# Antibody variants against a bacterial PDZ domain-containing protein

A loop aspartate, touched by both chains of the starting antibody Fv, was the most distinctive residue of the site on this bacterial PDZ domain-containing protein. Strands bearing leucines and arginines formed much of the remaining surface.

Target sequence: MRTRLMTLLMLLPLPAVAGGGSASSLQWQQGEARLALHSTEGQIQVEAARPEGRFGVRRGDRILRVDDTPVYQIDHLSRALIDSPAARAYLLLRRERRLVSVAVDVDAWRQALDAPPPPPPPPPPPPPRP

Starting Fv: VH: EVQLVQSGAEVKKPGESLKISCKGSGYTFTDYLIGWVRQMPGKGLEWMGYIVPENNFARYSEKFKVQVTISADKSISTAYLQWSSLKASDTAMYYCARTGVSPIGPPYFDVWGQGTLVTVSS VL: DIVMTQTPLSLSVTPGQPASISCRSSQSVLLFEGNNYLHWYLQKPGQSPQLLIYEASNRFSGVPDRFSGSGSGTDFTLKISRVEAEDVGVYYCMQSLQSPYTFGQGTKVEIK

In silico complex, binder last:
């Protein structure tokens, strides 16, 4: 139990970073944090954004501009945000049929938009001692 | 009919404050941005910034961000441009203009106010 | 900042003759799938600017068909097929692709 507790802590899955995107879709998760976007007919819609304060957007928002540049697909967001030298960016949103602007943390968005592939699964635990 | 109606001409002295207004009518005020454009005497047009009326969120051209305050009161469909301390170099015509957001609305200034002449003289 | 350069800065035209104004941007104003964020305005003497052409080539509502716009990317042209007395004023191109939005210097059109 003592060694198994230490081994168990080593075997507990770390929060995985799972990301991947295309011109029409992004799914990103790290622990409880999640961002999911999709683009249809030239409009980017937020499917999930948790926690809300991290990304500055909510489920149901439509993202229309980044720093006054129009965006229609997910890779347009990536071009605007990944290489930005600024700490903050301004998103123009359609929220509940109203036009609003929010300032968002570029680093938080960059992490989701430029996330590396998921790590490989951990190796199986060693067999128990006889 | 869609209109933007601005407050009247102002004659001010350096150091005085001023708030000029732009009232929209004939459309849903919160569906559009309101931009402000300066035209110095005998000069061209300069974009100063805009306001998002729904949540009173302003963006500024770097040139103007410490010189003016842009705001809105959506309950009366009115945008504002404000100086806390006017300078003689603030003498200009100031226009408000409406713009939308593609793909939802036009990404250009489609309706302009009549202008507010601000004269600042010692 | 995207710099917008107009040529000529002044133009004197005989009534009924064509006029042409050039606008060049310091970087492309064409975004993605072919939208040019380039617009043309006319400021008649003593008046507010008014929109003539949006997105390079589309006439705004109520603008006479003697006005036409063309071009893409960095080079744009406004043409007036037959200049009339009511067309006098200063013509501006403007880009709305990115902040700060910027205007050309203006082209003053006069009747001679």
């Amino acid at each position: 139990m003592r060694t198994r507790l230490m081994t168990l802590l080593m075997l507990l899955p770390l929060p995985a970073v799972a990301g991947g995107g295309s011109a029409s879709s992004l799914q990103w998760q790290q622990g409880e944090a999640r961002l999911a976007l999709h683009s249809t007919e030239g409009q980017i819609q937020v499917e999930a954004a948790r926690p809300e304060g991290r990304f500055g957007v909510r489920r149901g928002d439509r993202i229309l501009r980044v720093d006054d540049t129009p965006v229609y697909q997910i890779d347009h967001l990536s071009r605007a945000l990944i290489d930005s030298p600024a700490a903050r960016a301004y998103l123009l949103l359609r929220r509940e049929r109203r036009l609003v602007s929010v300032a968002v943390d570029v680093d938080a968005w960059r992490q989701a938009l430029d996330a590396p592939p998921p790590p490989p699964p951990p190796p199986p635990p060693p067999p128990p001692r006889p | 009919e869609v209109q933007l109606v601005q407050s009247g001409a102002e004659v001010k002295k350096p150091g005085e404050s001023l708030k000029i207004s732009c009232k929209g009518s004939g459309y849903t005020f919160t569906d559009y941005l309101i931009g402000w454009v300066r035209q110095m005497p005998g000069k061209g047009l300069e974009w100063m910034g805009y306001i998002v009326p729904e949540n009173n969120f302003a963006r500024y051209s770097e040139k103007f961000k410490v010189q003016v305050t842009i705001s809105a009161d959506k309950s009366i469909s009115t945008a504002y441009l404000q100086w806390s301390s006017l300078k003689a170099s603030d003498t200009a015509m100031y226009y408000c203009a409406r713009t939308g957001v593609s793909p939802i609305g036009p990404p250009y200034f489609d309706v302009w106010g009549q202008g507010t002449l601000v004269t600042v003289s010692s | 900042d995207i710099v917008m350069t107009q040529t000529p800065l002044s133009l004197s035209v005989t009534p009924g003759q064509p006029a042409s104004i050039s606008c060049r941007s310091s970087q492309s104003v064409l975004l993605f799938e072919g939208n040019n964020y380039l617009h043309w305005y006319l400021q008649k003497p003593g008046q507010s600017p008014q929109l003539l052409i949006y997105e390079a080539s589309n006439r705004f509502s109520g603008v006479p068909d003697r006005f036409s716009g063309s071009g893409s990317g960095t080079d744009f042209t406004l043409k007036i097929s037959r200049v009339e007395a009511e067309d006098v004023g200063v013509y501006y191109c403007m880009q709305s692709l990115q902040s700060p939005y910027t205007f050309g210097q203006g082209t003053k059109v006069e009747i001679k």

All structures and effects on binding were computed, not measured. HC and LC mark the antibody's heavy and light chains, and residues without a prefix belong to the target. Numbering is sequential along each chain.

## Variant 1

HC Asp31→Ile and LC Phe32→Tyr were applied to the starting design. HC Asp31 had only grazed Arg94, Arg97 and Leu99, while LC Phe32 lay against His76 and Arg79.

The variant ranked higher and became the working design. HC Ile31 contacted Arg98 and hydrogen-bonded through its backbone to Arg94. LC Tyr32 rested on Tyr72 and His76 and bonded to the Pro70 backbone, presumably through its added hydroxyl. Either mutation could have accounted for the gain.

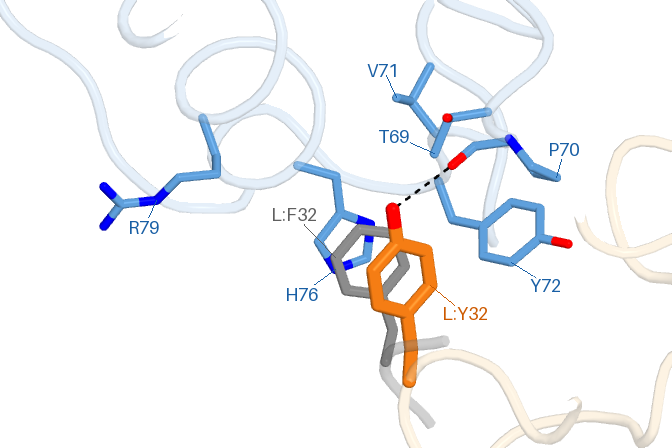
LC Phe32→Tyr, with the old side chain gray, the new one orange and target residues including Pro70, Tyr72 and His76 blue. The close-ups each come from a single predicted structure, whose polar contacts are dashed; the text counts only contacts that most of the models share.

## Variant 2

HC Ile31→Glu, beside Arg94 and Arg98, came with HC Pro107→Phe and LC Tyr37→Phe. HC Pro107 had brushed Arg65, and LC Tyr37 had touched Pro70 and hydrogen-bonded to Tyr72.

Together they were predicted to stabilize the complex and were carried forward. HC Glu31 kept the backbone bond and formed a salt bridge with Arg97, while HC Phe107 covered Arg65 and Leu92. LC Phe37 lost the Tyr72 bond, but the HC Ile104 backbone gained one. An acid facing several arginines plausibly contributed.

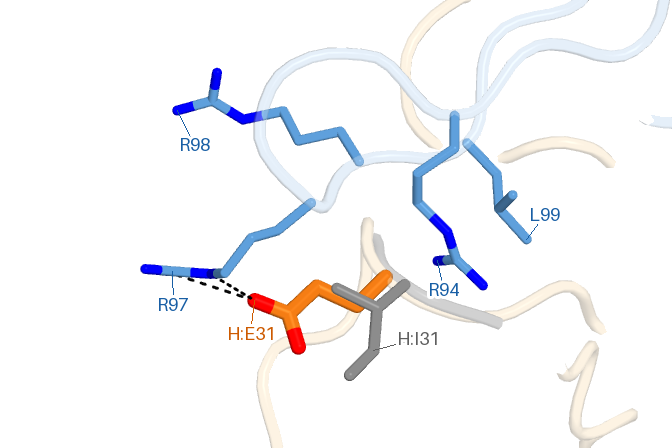
HC Ile31→Glu beside Arg94, Arg97, Arg98 and Leu99.

## Variant 3

This variant combined HC Val52→Ser, HC Glu54→Tyr and HC Pro103→Tyr. HC Val52 and HC Glu54 had contacted Val100, the latter also pairing with Arg98, and HC Pro103 had met Gln43.

It ranked far lower and was dropped. No reliable pose emerged, so removal of a salt bridge and a nonpolar contact remained only a possible explanation.

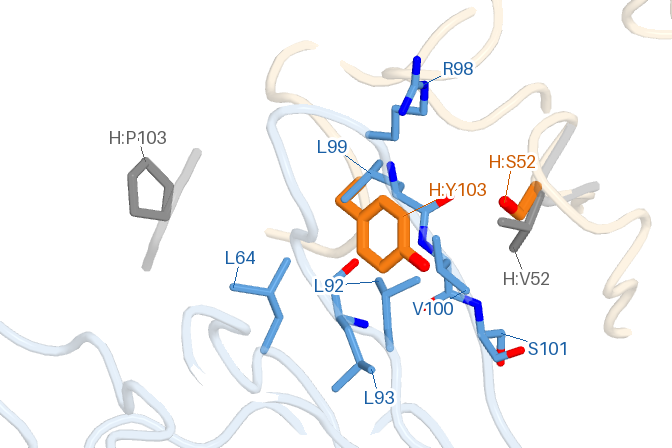
HC Pro103→Tyr and HC Val52→Ser laid onto the earlier pose, with Leu64, Leu92, Leu99 and Val100.

## Variant 4

HC Tyr32→Ser, HC Asn55→Thr and HC Phe107→Leu replaced residues that had, respectively, skimmed Leu99, bonded to the Ser101 backbone, and covered Arg65 and Leu92.

The set was predicted to be harmless but was not adopted. HC Thr55 preserved the hydrogen bond and reached Val100, and HC Leu107 retained Arg65, suggesting that both could do much of the same work.

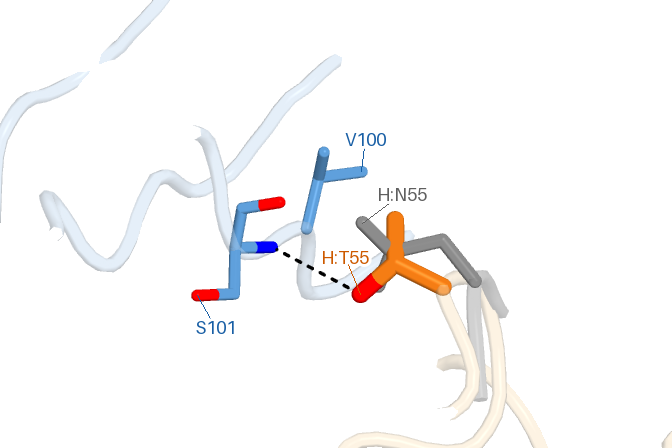
HC Asn55→Thr beside Val100 and Ser101.

## Variant 5

HC Phe107→Pro removed the aromatic ring lying on Arg65 and Leu92, while LC Gln98→Lys altered a residue without lasting target contact.

The ranking hardly moved, and the working design stood. HC Pro107 still met Arg65, LC Lys98 stayed unengaged, and HC Val52 picked up Leu92. The ring appeared dispensable.

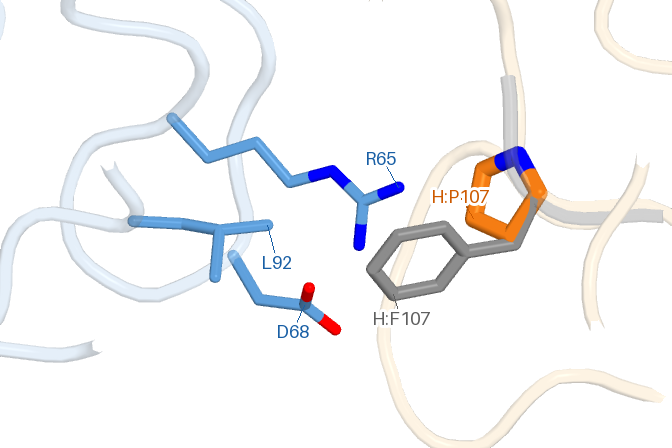
HC Phe107→Pro with Arg65, Asp68 and Leu92.

## Variant 6

HC Glu31→Arg reversed the charge paired with Arg97, and HC Tyr32→Asn changed a marginal neighbor of Leu99.

This pair was expected to hurt greatly and was discarded. The antibody could not be placed with confidence. Repulsion from Arg94, Arg97 and Arg98 was a likely cause, although the mutations were not separated.

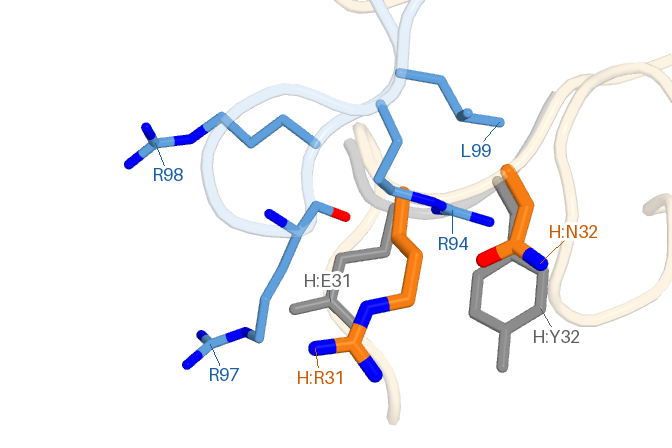
HC Glu31→Arg and HC Tyr32→Asn laid onto the earlier pose near Arg94, Arg97, Arg98 and Leu99.

## Variant 7

HC Phe57→Arg accompanied HC Ile104→His. HC Phe57 had rested on Tyr90 and Ser101, and HC Ile104 on Gly42 and Tyr72.

Predicted to be very harmful, the mutations were not kept. The binding geometry was uncertain, but putting polar groups in place of hydrophobic ones may have spoiled packing against the target's tyrosines.

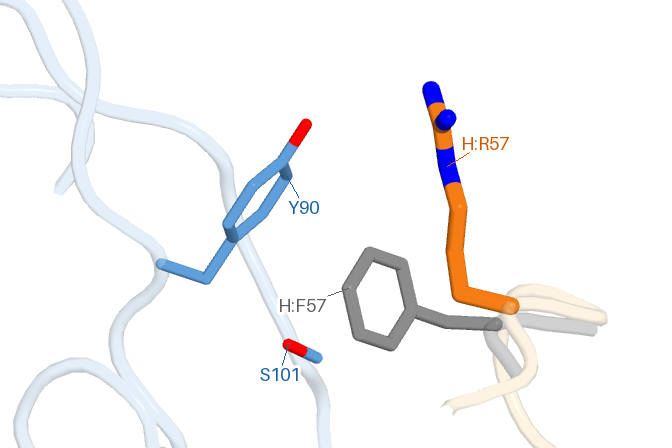
HC Phe57→Arg laid onto the earlier pose beside Tyr90 and Ser101.

## Variant 8

The mutations were HC Pro103→Glu, HC Pro106→Ser and LC Glu33→Tyr. HC Pro103 had contacted Gln43, HC Pro106 had grazed Arg65, and LC Glu33 had lacked a steady partner.

The variant ranked about level with the working design, which was retained. HC Glu103 and HC Ser106 reproduced the prolines' contacts, and LC Tyr33 only brushed Tyr72 and Gln73. Neither proline seemed essential.

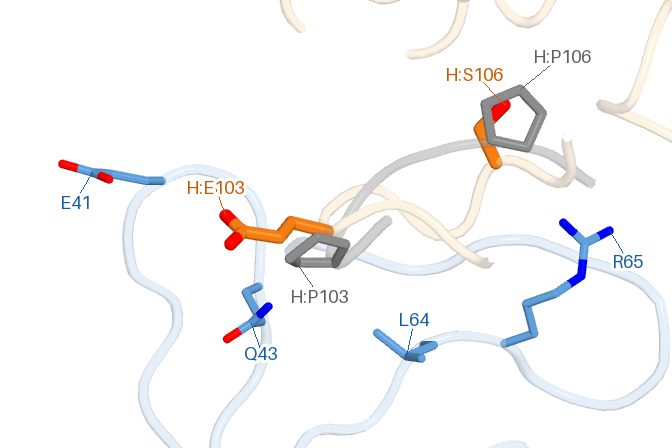
HC Pro103→Glu and HC Pro106→Ser with Glu41, Gln43, Leu64 and Arg65.

## Variant 9

HC Thr30→Asp, HC Glu31→Asp and HC Ile104→Trp were made together. HC Thr30 had engaged Arg98 and the Leu99 backbone, HC Glu31 had held Arg94 and Arg97, and HC Ile104 had met Gly42 and Tyr72.

The combination was predicted to destabilize the complex and was rejected. All three new residues made only glancing contacts. Aspartate may have been too short to replace HC Glu31, and tryptophan too bulky beside Tyr72.

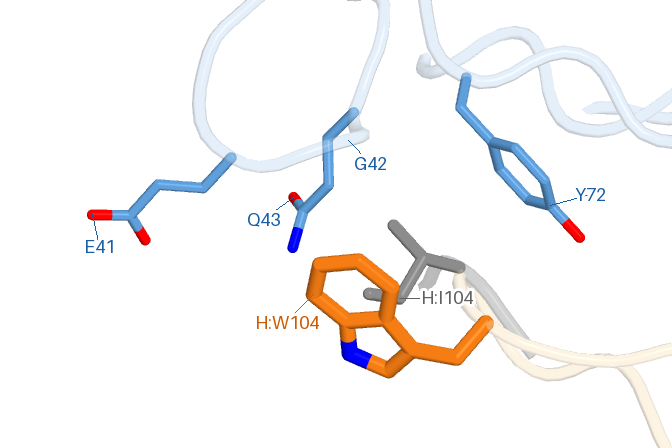
HC Ile104→Trp near Glu41, Gly42, Gln43 and Tyr72.

## Variant 10

HC Leu33→Phe and HC Pro103→Thr changed the partners of Leu99 and Gln43, respectively, and LC Asn35→Phe changed a residue that had scarcely reached Tyr72.

The result ranked far lower and was set aside. The antibody took a different pose, with HC Phe33 on Tyr90, HC Thr103 bonded to Ser101, and LC Phe35 against Arg94 and Leu99. The added rings may not have fitted the earlier arrangement.

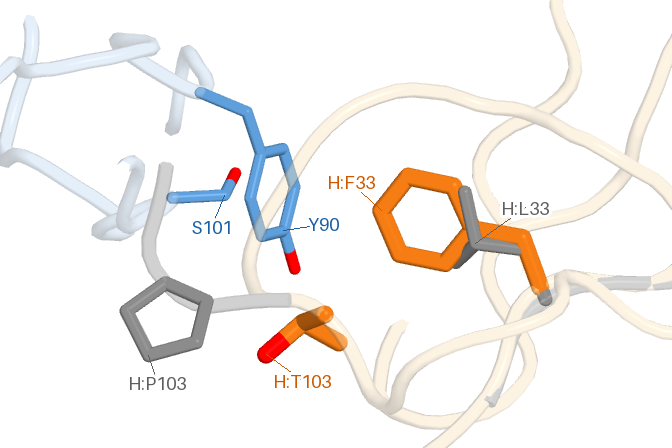
HC Pro103→Thr and HC Leu33→Phe near Tyr90 and Ser101, with the old binder laid onto the new pose.

## Variant 11

HC Glu31→Tyr and HC Glu54→Trp substituted aromatic residues for the salt-bridge partners of Arg97 and Arg98.

Strong destabilization was predicted, and neither was retained. No dependable pose was obtained. Because uncharged HC Ile31 had been accommodated, added bulk or the loss of HC Glu54 probably played a part.

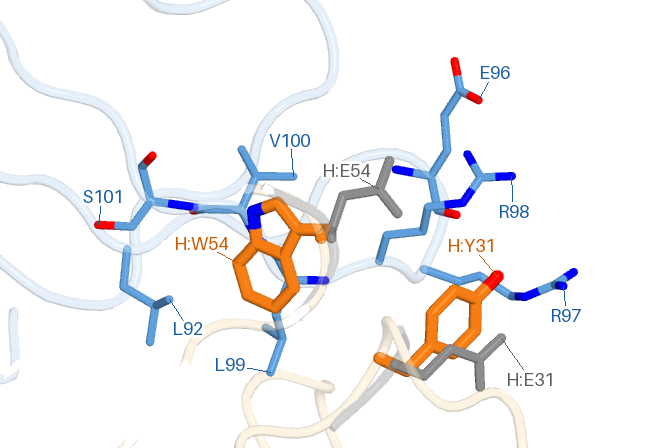
HC Glu54→Trp and HC Glu31→Tyr laid onto the earlier pose near Arg97, Arg98 and Val100.

## Variant 12

HC Thr30→Gln, next to Arg98 and Leu99, was joined by HC Gly105→Glu and HC Phe107→Asp. HC Gly105 had lightly touched Arg65 and Tyr72, and HC Phe107 had covered Arg65 and Leu92.

These were expected neither to help nor to hurt and were left out. HC Gln30 kept the Arg98 contact and the bond to Leu99, which used only backbone atoms. HC Asp107 formed a salt bridge with Arg65, perhaps offset by HC Ile104 losing Tyr72, while HC Glu105 found no stable partner.

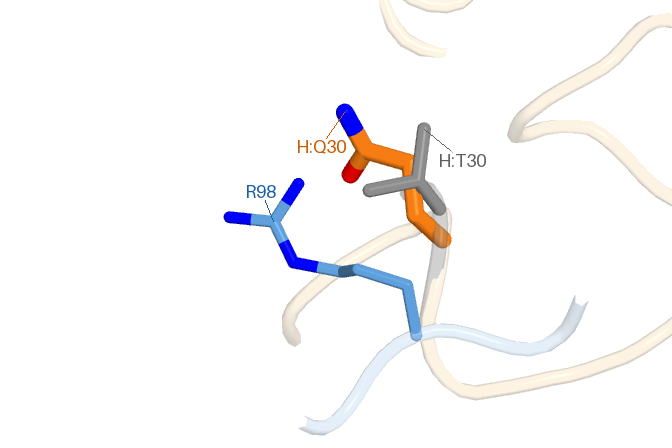
HC Thr30→Gln beside Arg98.

## Variant 13

HC Glu31→Tyr and HC Glu54→Trp again replaced the acids facing Arg97 and Arg98, now with HC Val52→Tyr at the Val100 contact.

This variant also ranked far lower, gave no trustworthy pose and was dropped. The extra ring offered no rescue, consistent with crowding or lost charge pairing along this strand.

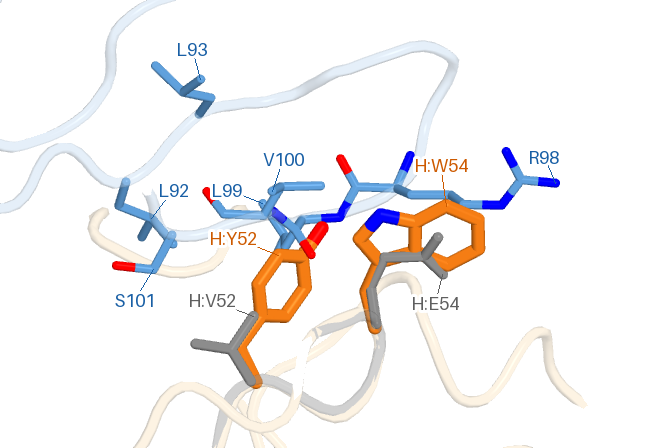
HC Val52→Tyr and HC Glu54→Trp laid onto the earlier pose near Arg98, Leu99 and Val100.

## Variant 14

HC Pro106→Ser was combined with HC Phe107→Pro and LC Phe37→Tyr. HC Pro106 had skimmed Arg65, HC Phe107 had lain on Arg65 and Leu92, and LC Phe37 on Pro70.

The trio was predicted to be helpful and entered the working design. The new residues added no contacts, and LC Tyr37 did not recover its Tyr72 bond. Elsewhere, HC Leu33 reached Leu92 and the LC Ser96 backbone bonded to Arg65, though HC Arg59 lost its salt bridge with Asp68. The loops may have settled differently, but the contacts did not clearly explain the gain.

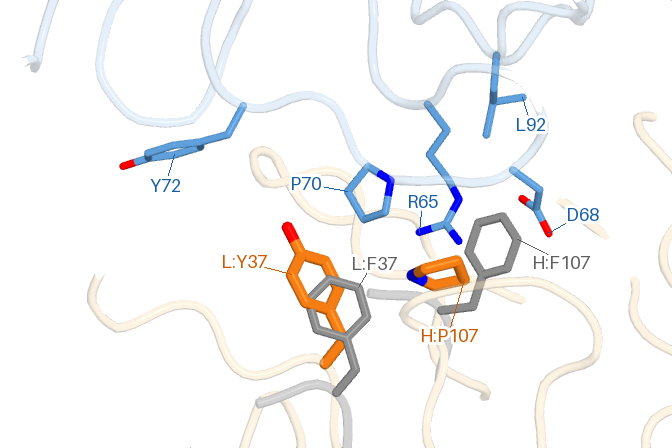
HC Phe107→Pro and LC Phe37→Tyr with Arg65, Pro70, Tyr72 and Leu92.

## Variant 15

HC Thr30→His, beside Arg98 and Leu99, came with HC Tyr50→Lys and LC Ser99→Lys, both at residues that had hydrogen-bonded to Asp68.

The variant ranked lower and was not adopted. HC His30 gained a hydrogen bond to Arg98. HC Lys50 paired with Asp68 but sat near the positive Arg65, and LC Lys99 touched Asp68 without bonding. Repulsion and lost hydrogen bonds probably outweighed the new interactions.

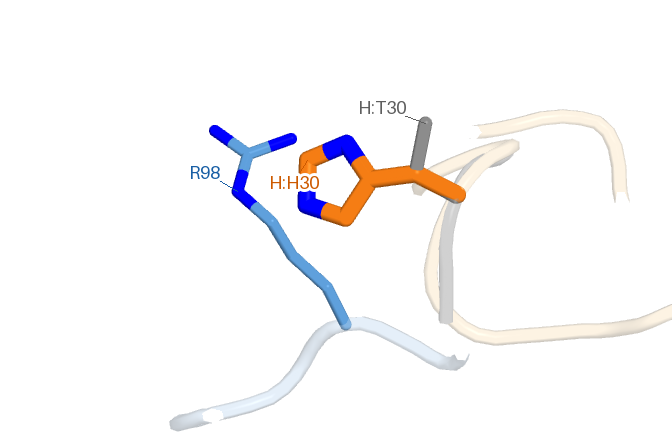
HC Thr30→His beside Arg98.

## The resulting design

Variant 14 was the best overall and ranked far higher than the start, from which it differed by HC Asp31→Glu, HC Pro106→Ser and LC Phe32→Tyr. Its interface was predicted with confidence.

Final Fv: VH: EVQLVQSGAEVKKPGESLKISCKGSGYTFTEYLIGWVRQMPGKGLEWMGYIVPENNFARYSEKFKVQVTISADKSISTAYLQWSSLKASDTAMYYCARTGVSPIGSPYFDVWGQGTLVTVSS VL: DIVMTQTPLSLSVTPGQPASISCRSSQSVLLYEGNNYLHWYLQKPGQSPQLLIYEASNRFSGVPDRFSGSGSGTDFTLKISRVEAEDVGVYYCMQSLQSPYTFGQGTKVEIK

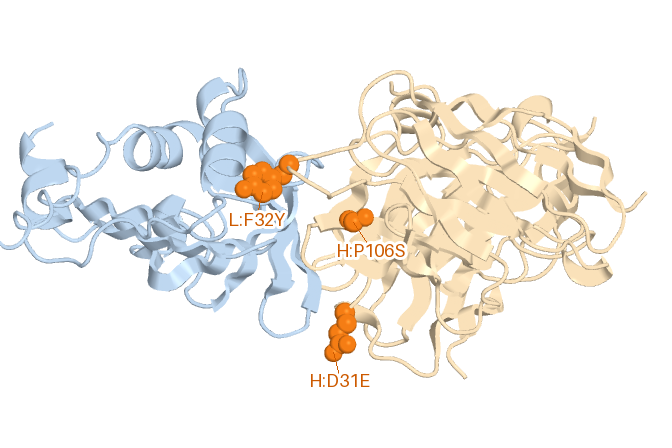
The final complex, with the target pale blue, the binder pale orange and side chains that differ from the start as orange spheres.

The predictions favored glutamates at HC positions 31 and 54, facing Arg97 and Arg98, and compact nonpolar residues (HC Leu33, HC Val52 and HC Val101) over Leu92, Leu99 and Val100. They also favored hydroxyl groups around Asp68, from HC Tyr50, LC Ser99 and LC Tyr101. Aromatic or hydrophobic side chains suited the target's tyrosines, with HC Phe57 on Tyr90 and both HC Ile104 and LC Tyr32 on Tyr72. HC position 107 accepted varied chemistry.

Although mutations were only assessed in groups, the predictions argued against positive charge near the target's arginines, bulky rings along the strand from Arg98 to Ser101, and polar replacements for HC Val52 or HC Phe57.